Variants of a minibinder against a Clostridium Uma2 family endonuclease

Target, the Uma2 family endonuclease: MEVKWVNIPNNVKAYYTEKEFEEIQANFNGKAEYENGEIILASNTSIKHNLIKGNILAALIMYLKGSKCRAYDEQIEVIFKNESELHKYKPDVFVMCDNPEKQGESFLSPPKIIFEVISRSTANHDYITKLYVYQKFGVLEYNIVEQNGFIVQYTLIEGQYQITNTFKGEEIYTSTIFKDLSINLKDIFE

Starting minibinder, 65 residues: MKFKVLDEAEDYTKLLVTKESTGDTVIAYVYRDEDGSDVVKFISDGSMSPKDVVEAANEIIELFR

Folding the sequences together gives this model.
């Protein structure tokens, strides 16, 4: 690679179409997401990220067994769209209930609950953007899970997210949507 | 591909990516996870094809470990 500093104006942008994104997604070995014309590509996640995500998923699967809700992981795409916006995300862990609308192998309905596992590094930019999208499209509870053992829980109240809880240490995560859903943080982060 | 650094901030590196054989370009923001998970955000200037974006992403990921 040849790296040189160049003073280039960055005020002119073009966007990729949904079809172009689908071609990128089909050929990229990793996670691909679409943000209203912008392409977001991520390599494989760390062992720690995978462990935390897996622990949350397992707890949800066991809790939801026999109900009309199911938990999914980042292999499944969720489409958030209206007349002016299109977002295609793969949340780390999410819950869908009833018979949600689908487009092929992607969901067209917003999840009831989302967990996103982040590091304290640069990924925070994308999770802040997703916070606005999830609020706008009606995700009822959004949990930002920091790999250092901290969870911030947002709940949709009258169309706006409010922080309803933070959890750390040996505390117990409790859902605002499923009142008897509890997960010991020790079981998430260990 | 040829990479030129346009800007460096505390949480990303902004690159101009050029395919020298065609002159096609794309702007890439490279965010790095401390555990080796890289996030590459692409903003198209309208010239780089989907296939070349994938190639550029793979090269960027390899360069940043």
């Amino acid at each position: 690679m040849e790296v040189k500093w160049v003073n280039i104006p960055n005020n002119v942008k073009a966007y990729y179409t949904e079809k172009e994104f689908e071609e990128i997604q089909a050929n990229f070995n990793g996670k691909a997401e679409y943000e209203n014309g912008e392409i977001i590509l991520a390599s494989n996640t760390s062992i720690k990220h995978n462990l935390i995500k897996g622990n949350i998923l397992a707890a949800l699967i066991m809790y939801l067994k026999g109900s009309k809700c199911r938990a999914y992981d980042e292999q499944i795409e969720v489409i958030f769209k209206n007349e002016s916006e299109l977002h295609k995300y793969k949340p780390d862990v999410f819950v869908m209930c009833d018979n949600p609308e689908k487009q092929g192998e992607s969901f067209l309905s917003p999840p009831k609950i989302i967990f996103e596992v982040i590091s304290r590094s640069t990924a925070n930019h994308d999770y802040i953007t997703k916070l606005y999208v999830y609020q706008k499209f009606g995700v009822l509870e959004y949990n930002i899970v920091e790999q250092n053992g901290f969870i911030v829980q947002y709940t949709l109240i009258e169309g706006q997210y409010q922080i309803t809880n933070t959890f750390k240490g040996e505390e117990i995560y409790t859902s605002t949507i499923f009142k008897d859903l509890s997960i010991n943080l020790k079981d998430i982060f260990e | 591909m040829k990479f030129k650094v346009l800007d460096e901030a505390e949480d990303y590196t902004k690159l101009l990516v050029t395919k020298e054989s065609t002159g096609d370009t794309v702007i890439a923001y490279v965010y790095r996870d401390e555990d080796g998970s890289d996030v590459v955000k692409f903003i198209s200037d309208g010239s780089m094809s989907p296939k070349d974006v994938v190639e550029a992403a793979n090269e960027i990921i390899e360069l940043f470990r």

In the starting complex, the binder's fourth strand paired with the target backbone at Ile39, Leu41 and Ser43. Its helix lay against target Tyr16, Ile24 and Phe28, its first strand met the target's N-terminal segment, and its third strand reached target Ser119 through His125. All structures, and all judgments of whether a swap strengthened, weakened or maintained binding, were computed rather than measured. Below, residues belong to the binder unless marked as the target's, and each round is compared with the incumbent, the best design up to that point.

Round 1. Val5Arg + Ser44Phe + Val54Leu was computed to be strongly unfavorable. In the first strand, Val5 had rested against target Val3, whereas arginine found no stable partner. Phe44, in the loop after the fourth strand, stayed against target Tyr16 but lacked the serine's hydrogen bonds to target Ala14 and Tyr16. Leu54 kept the valine's helix contacts. Placing a charge at a nonpolar contact may have been costly, although no swap was tested alone.

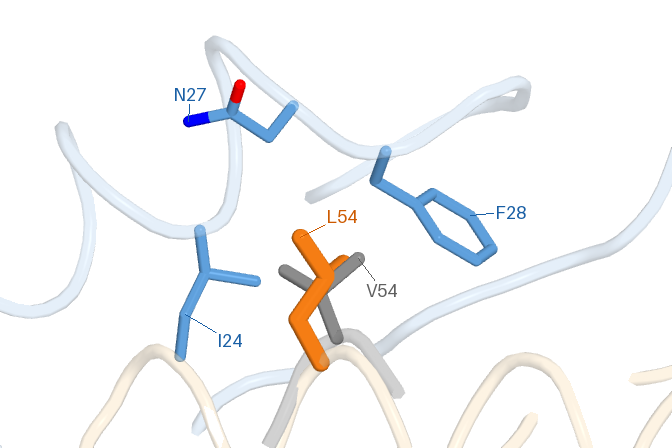
Val54Leu beside target Ile24, Asn27 and Phe28, with the old side chain gray, the new one orange and target residues blue. In every panel, a dashed line is a polar contact in that particular model; a bond that most other predictions lack is treated as absent in the text.

Round 2. With Tyr29Met + Phe42Leu + Val54Ile, predicted affinity decreased sharply. Ile54 still met target Ile24 and Asn27 but no longer target Phe28. Leu42 preserved the backbone bond to target Ile39 and the contact with target Leu41, while neighboring Ile43 lost target Glu38. Position 29 had no lasting contact in either form. A poorer nonpolar fit at 42 or 54 was a plausible cause.

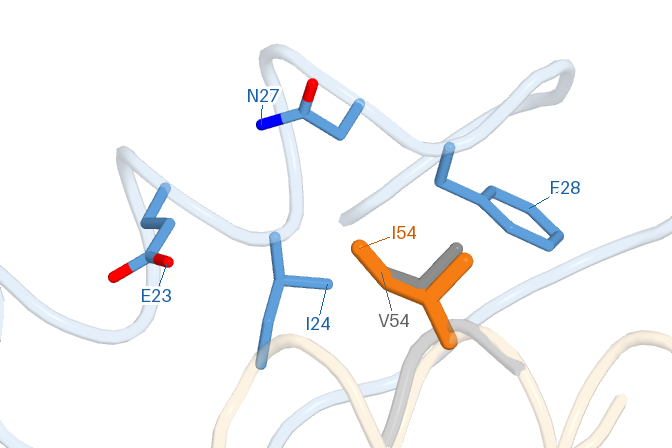
Val54Ile with target Glu23, Ile24, Asn27 and Phe28.

Round 3. Arg32His + Pro50Trp produced a large decrease in predicted affinity. His32, in the third strand, lost the backbone hydrogen bond to target Ser121. Trp50 retained the proline's contacts with target Glu20, Glu23 and Ile24 and added target Asn27, while Ala57 replaced Val54 against target Phe28. The bulky indole may have disturbed how the binder and target helices met, despite its wider reach.

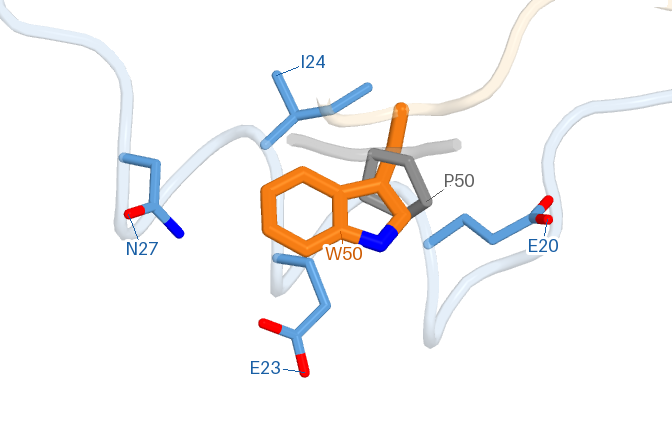
Pro50Trp against target Glu20, Glu23, Ile24 and Asn27.

Round 4. Asp35Glu + Ile61Val was computed to be unfavorable. Loop residue Asp35 had sat against target Ser46, which the longer glutamate only grazed. In the helix, Val61 kept target Ser43 but lost the ring of target Phe28, presumably for want of the isoleucine's extra carbon. Both conservative swaps thus loosened a contact, and either could have been responsible.

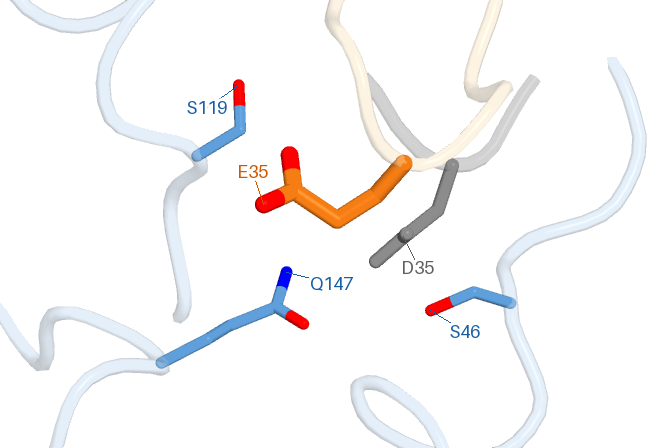
Asp35Glu near target Ser46, Ser119 and Gln147.

Round 5. Val40Tyr + Ser44Leu left predicted affinity about the same. Tyr40 kept the fourth strand's backbone bond to target Leu41 and also leaned on that residue. Leu44 lay against target Ala14 and Tyr16 without the serine's hydrogen bonds. The binder shifted, Asp33 traded its bond to target Ser119 for the backbone of target Arg120 and Ser121, and Val54 left target Phe28. Gains and losses may have cancelled, and the starting design remained the incumbent.

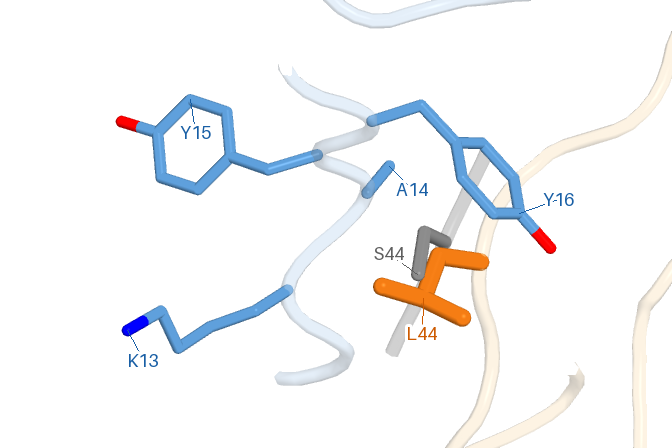
Ser44Leu alongside target Lys13, Ala14, Tyr15 and Tyr16.

Round 6. With Lys4Asp + Val39Leu, predicted affinity increased, and the variant became the incumbent. Val39, in the fourth strand, had only skimmed the target, whereas leucine reached target Ile40 and Thr122. Asp4 gave up the lysine's contacts with target Lys4 and Val6. As the binder moved, Tyr31 went from target His125 to target Ser121, which also formed hydrogen bonds with Asp33. Fuller packing at 39 or relief of repulsion between the lysines could have accounted for the gain.

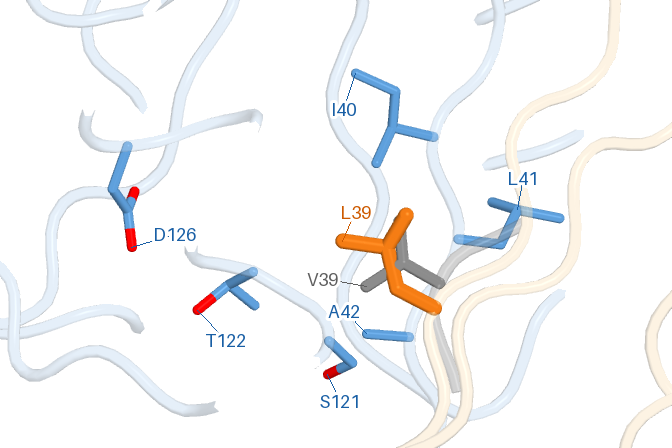
Val39Leu among target Ile40, Leu41, Ala42, Ser121, Thr122 and Asp126.

Round 7. Asp11Ala + Gly23Asp was computed to be roughly neutral and was not retained. Ala11 lost a glancing loop contact with target Asn124, and position 23 engaged the target neither before nor after. A salt bridge between Glu34 and target Arg120 also disappeared, suggesting that these polar contacts contributed little.

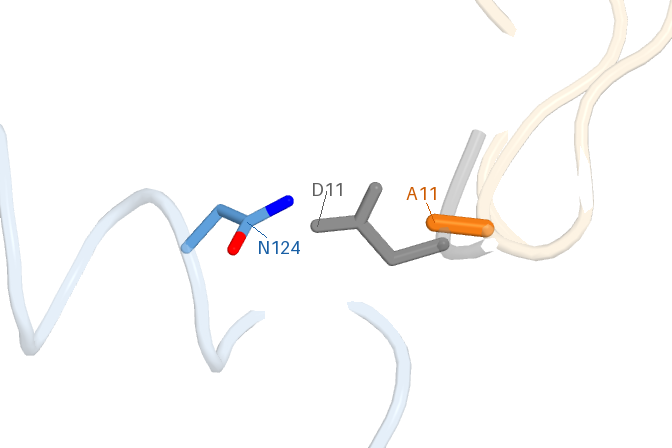
Asp11Ala and target Asn124.

Round 8. Asp38Val + Ser44Lys was computed to be favorable, and both swaps were carried forward. In the incumbent, Asp38 had only brushed the target and Ser44 had lacked its original hydrogen bonds. With the binder repositioned, Val38 restored backbone pairing with target Ser43, consistent with valine's preference for strands. Lys44 regained the backbone bond to target Ala14, stayed against target Tyr15 and Tyr16, and formed a salt bridge with target Glu20. Ile43 and Ala57 also picked up target Lys13 and Leu41, respectively. Firmer strand pairing and the complementary charge may both have helped.

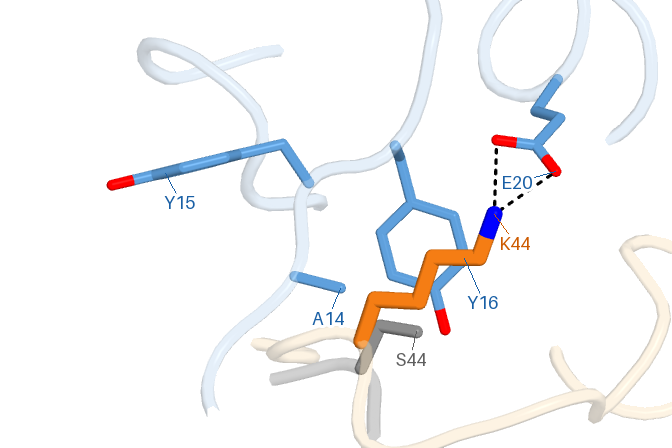
Ser44Lys with target Ala14, Tyr15, Tyr16 and Glu20.

Round 9. After Val26Tyr + Asn58Ile, predicted affinity decreased steeply. Val26 in the third strand and Asn58 in the helix had lightly touched target Tyr16 and Phe28, respectively, and neither replacement held a contact. Elsewhere, Leu39 gained target Ala42 and Ile43 lost target Glu38. These small differences did not explain so large an effect.

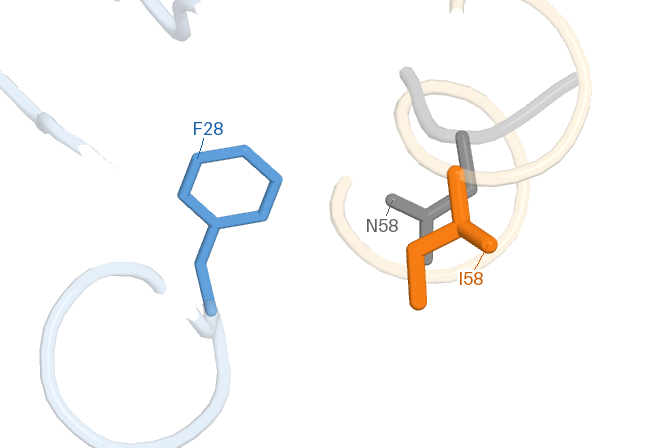
Asn58Ile and target Phe28.

Round 10. Lys41Val + Asp45Glu made little difference to predicted affinity, and the incumbent stood. Val41, in the fourth strand, remained against target Ile40 but could not form the lysine's salt bridge to target Glu38. Glu45 lost a faint loop contact with target Val12. The binder resettled, with Asp33 bonding to the backbone of target Arg120 and Ser121. The salt bridge appeared either dispensable or readily compensated.

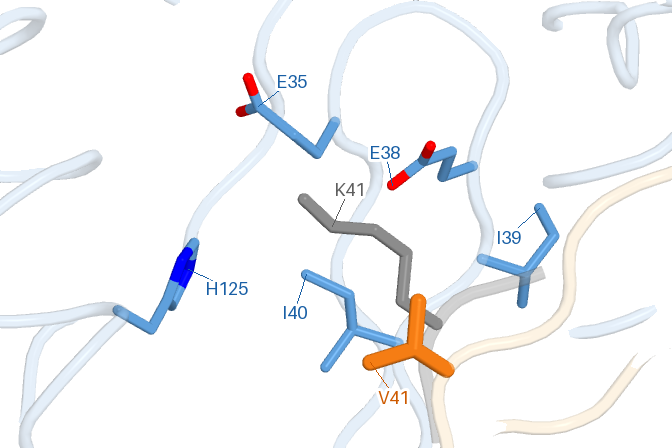
Lys41Val near target Glu35, Glu38, Ile39, Ile40 and His125.

Round 11. Arg32Ser + Leu39Val + Ser47Asp increased predicted affinity and gave a new incumbent. The contacts offered no clear reason. Ser32, like the arginine, only grazed target Ser121, loop position 47 had no stable partner, and the return to Val39 gave up packing against target Ile40 and Asp126. The more negative net charge may have mattered. Leucine at 39 was evidently not required in this background, which cautioned against crediting it alone for round 6.

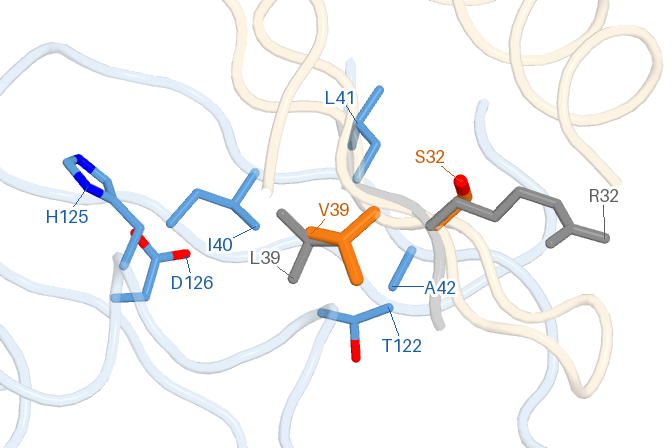
Leu39Val + Arg32Ser with target Ile40, Leu41, Ala42, Thr122, His125 and Asp126.

Round 12. With Glu8Gly + Asp35Ala, predicted affinity was essentially unchanged, and neither swap was kept. Gly8 had no side chain to lay against target Trp5, and Ala35 lost the hydrogen bond to target Ser46. In the first strand, Phe3 parted from target Met1 and Val3, and Asp4 from target Val6, which it had reached in the incumbent. New contacts of Val26 and Val53 with target Tyr16 possibly offset these losses.

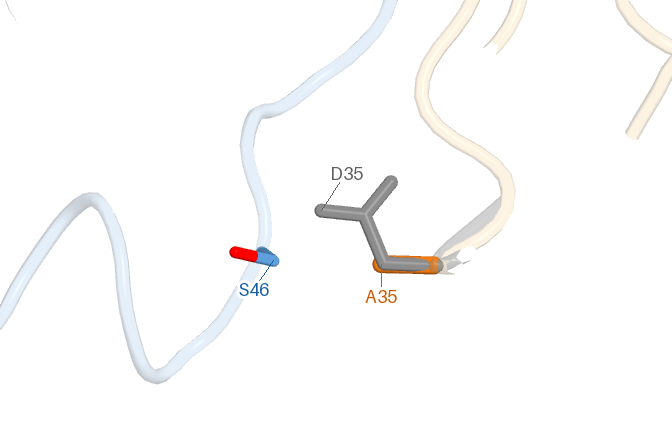
Asp35Ala beside target Ser46.

Round 13. Asp4Leu + Leu6Ser + Glu8Asp was computed to be highly unfavorable. These first-strand positions lost their respective contacts with target Val6, Ile8 and Trp5, and the small, polar Ser6 merely brushed target Glu2. The binder shifted, Phe3 left target Met1 and Val3, and Val5 lost its backbone bond to target Lys4. Phe42 and Val53 gained target Tyr16, apparently too little to make up for a loosened strand. Because removal of the Glu8 side chain had been tolerated, the swaps at 4 and 6 were the likelier causes.

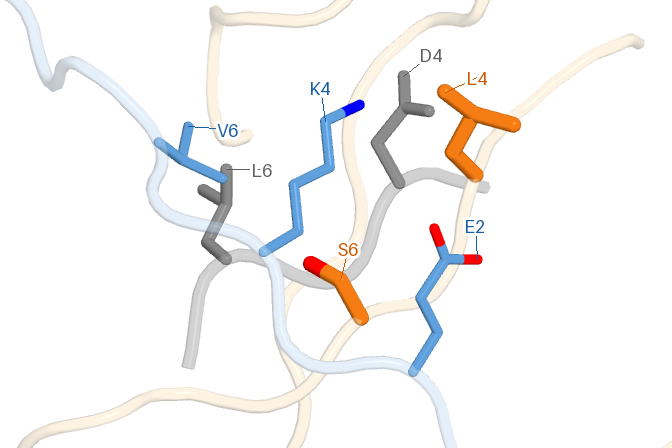
Leu6Ser + Asp4Leu near target Glu2, Lys4 and Val6, with the old binder superimposed on the new pose.

Round 14. For Lys14Tyr + Phe42Tyr, predicted affinity decreased greatly. Tyr14, in the second strand, made a marginal new contact with target Val6. Tyr42 kept its backbone bond to target Ile39 and pressed against that residue as well as target Leu41. The binder moved, and Phe3 and Asp4 lost their packing on the target's N-terminal segment. A hydroxyl among nonpolar side chains may have carried a desolvation cost, but an effect of Tyr14 could not be excluded.

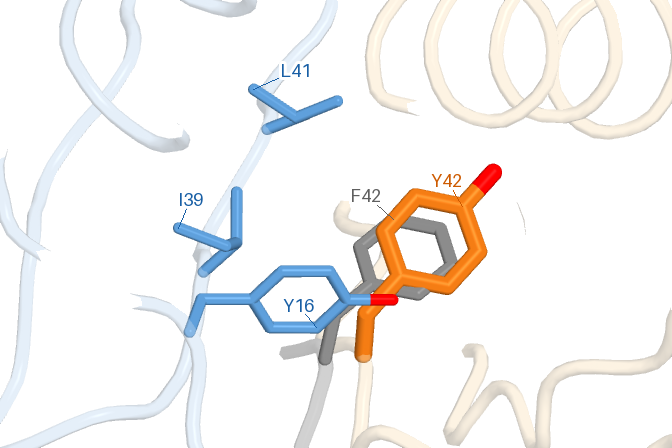
Phe42Tyr among target Tyr16, Ile39 and Leu41.

Round 15. Lys2His + Val26Ile was computed to be about neutral, leaving the incumbent in place. His2 dropped an already tenuous contact with target Glu2. The slightly larger Ile26 settled against target Tyr16, which also gained a backbone hydrogen bond with Met48 and a contact with Val53. In exchange, Phe3 lost target Val3 and Lys41 no longer lay against target Glu38.

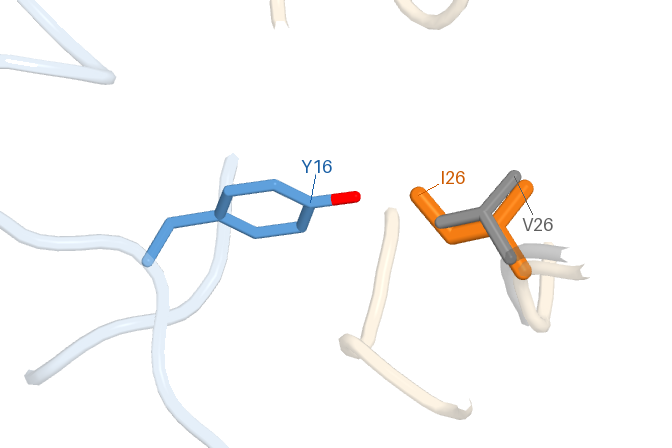
Val26Ile next to target Tyr16.

Round 16. Lys41Val + Phe42Ile held predicted affinity roughly level and was not adopted. Val41 again gave up the salt bridge to target Glu38 while keeping target Ile40. Ile42 preserved the backbone bond to target Ile39 and rested on target Tyr16 instead of target Leu41. A shift brought Ser37 and Val39 to target Ser121 and removed the same Phe3 and Asp4 contacts as in round 14, so their loss alone probably did not explain that earlier decrease.

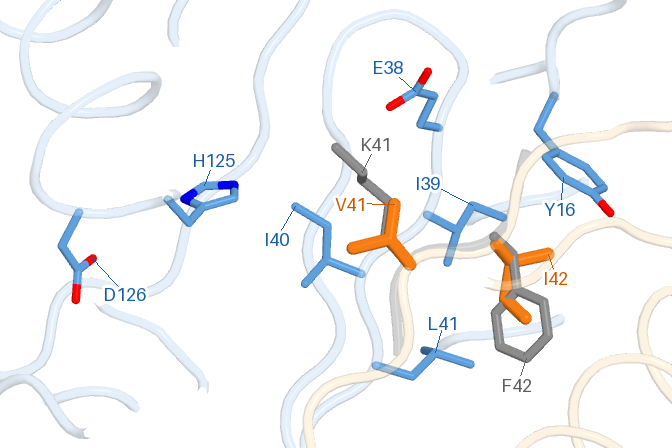
Lys41Val + Phe42Ile with target Tyr16, Glu38, Ile39, Ile40, Leu41, His125 and Asp126.

Round 17. Val5Leu + Glu59Phe brought no appreciable change in predicted affinity and was set aside. Leu5 maintained the valine's backbone bonds to target Lys4 and Val6 and its nonpolar contacts with target Val3 and Trp5. In the helix, Phe59 lay against target Met1, which the glutamate had scarcely reached. Val26 and Val53 gained target Tyr16 while Phe3 lost target Val3, so the added nonpolar contact came with a trade.

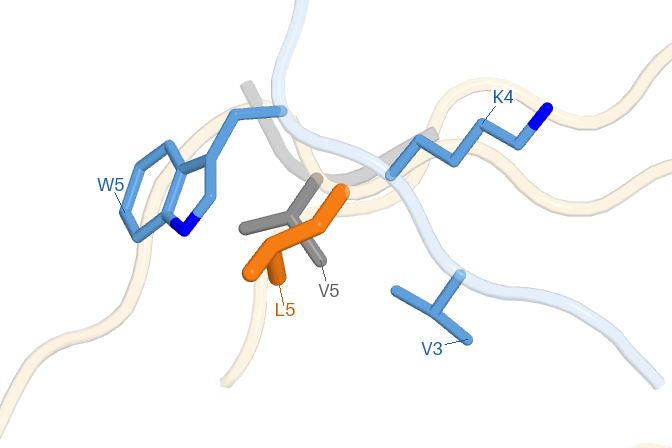
Val5Leu against target Val3, Lys4 and Trp5.

The best design overall came from round 11 and carried Lys4Asp + Arg32Ser + Asp38Val + Ser44Lys + Ser47Asp, with position 39 back at valine. Its predicted affinity was far higher than that of the start, and its interface was modelled with confidence.

Final minibinder: MKFDVLDEAEDYTKLLVTKESTGDTVIAYVYSDEDGSVVVKFIKDGDMSPKDVVEAANEIIELFR

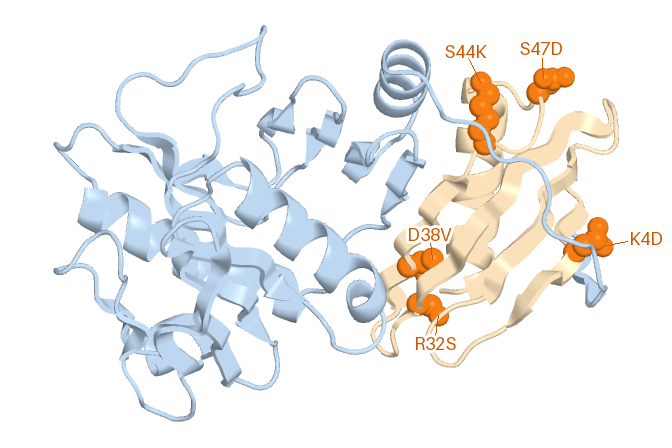
The whole final complex, with the target pale blue, the binder pale orange and side chains that differ from the start as orange spheres.

Taken together, the predictions favored a binder that paired with two target segments: positions 38, 40 and 42 with the backbone of target Ser43, Leu41 and Ile39, and positions 3 and 5 with that of target Glu2, Lys4 and Val6. Side-chain preferences remained inferences, since swaps always came in groups. The favored pattern had a strand-forming valine at 38, lysine at 44 within reach of target Glu20, and phenylalanine or isoleucine at 42. The first strand carried aspartate at 4, valine or leucine at 5 and leucine at 6. Nonpolar Pro50, Val54 and Ile61 fitted the surface around target Ile24 and Phe28, and Asp33 bonded to target Ser119 and Ser121. The salt bridge at 41 appeared optional, and extra packing on target Tyr16 brought no evident gain. The predictions argued against combinations that put arginine at 5, serine at 6, leucine or tyrosine at 42, larger side chains at 50 or 54, a shorter one at 61, or tyrosine at 26 with isoleucine at 58.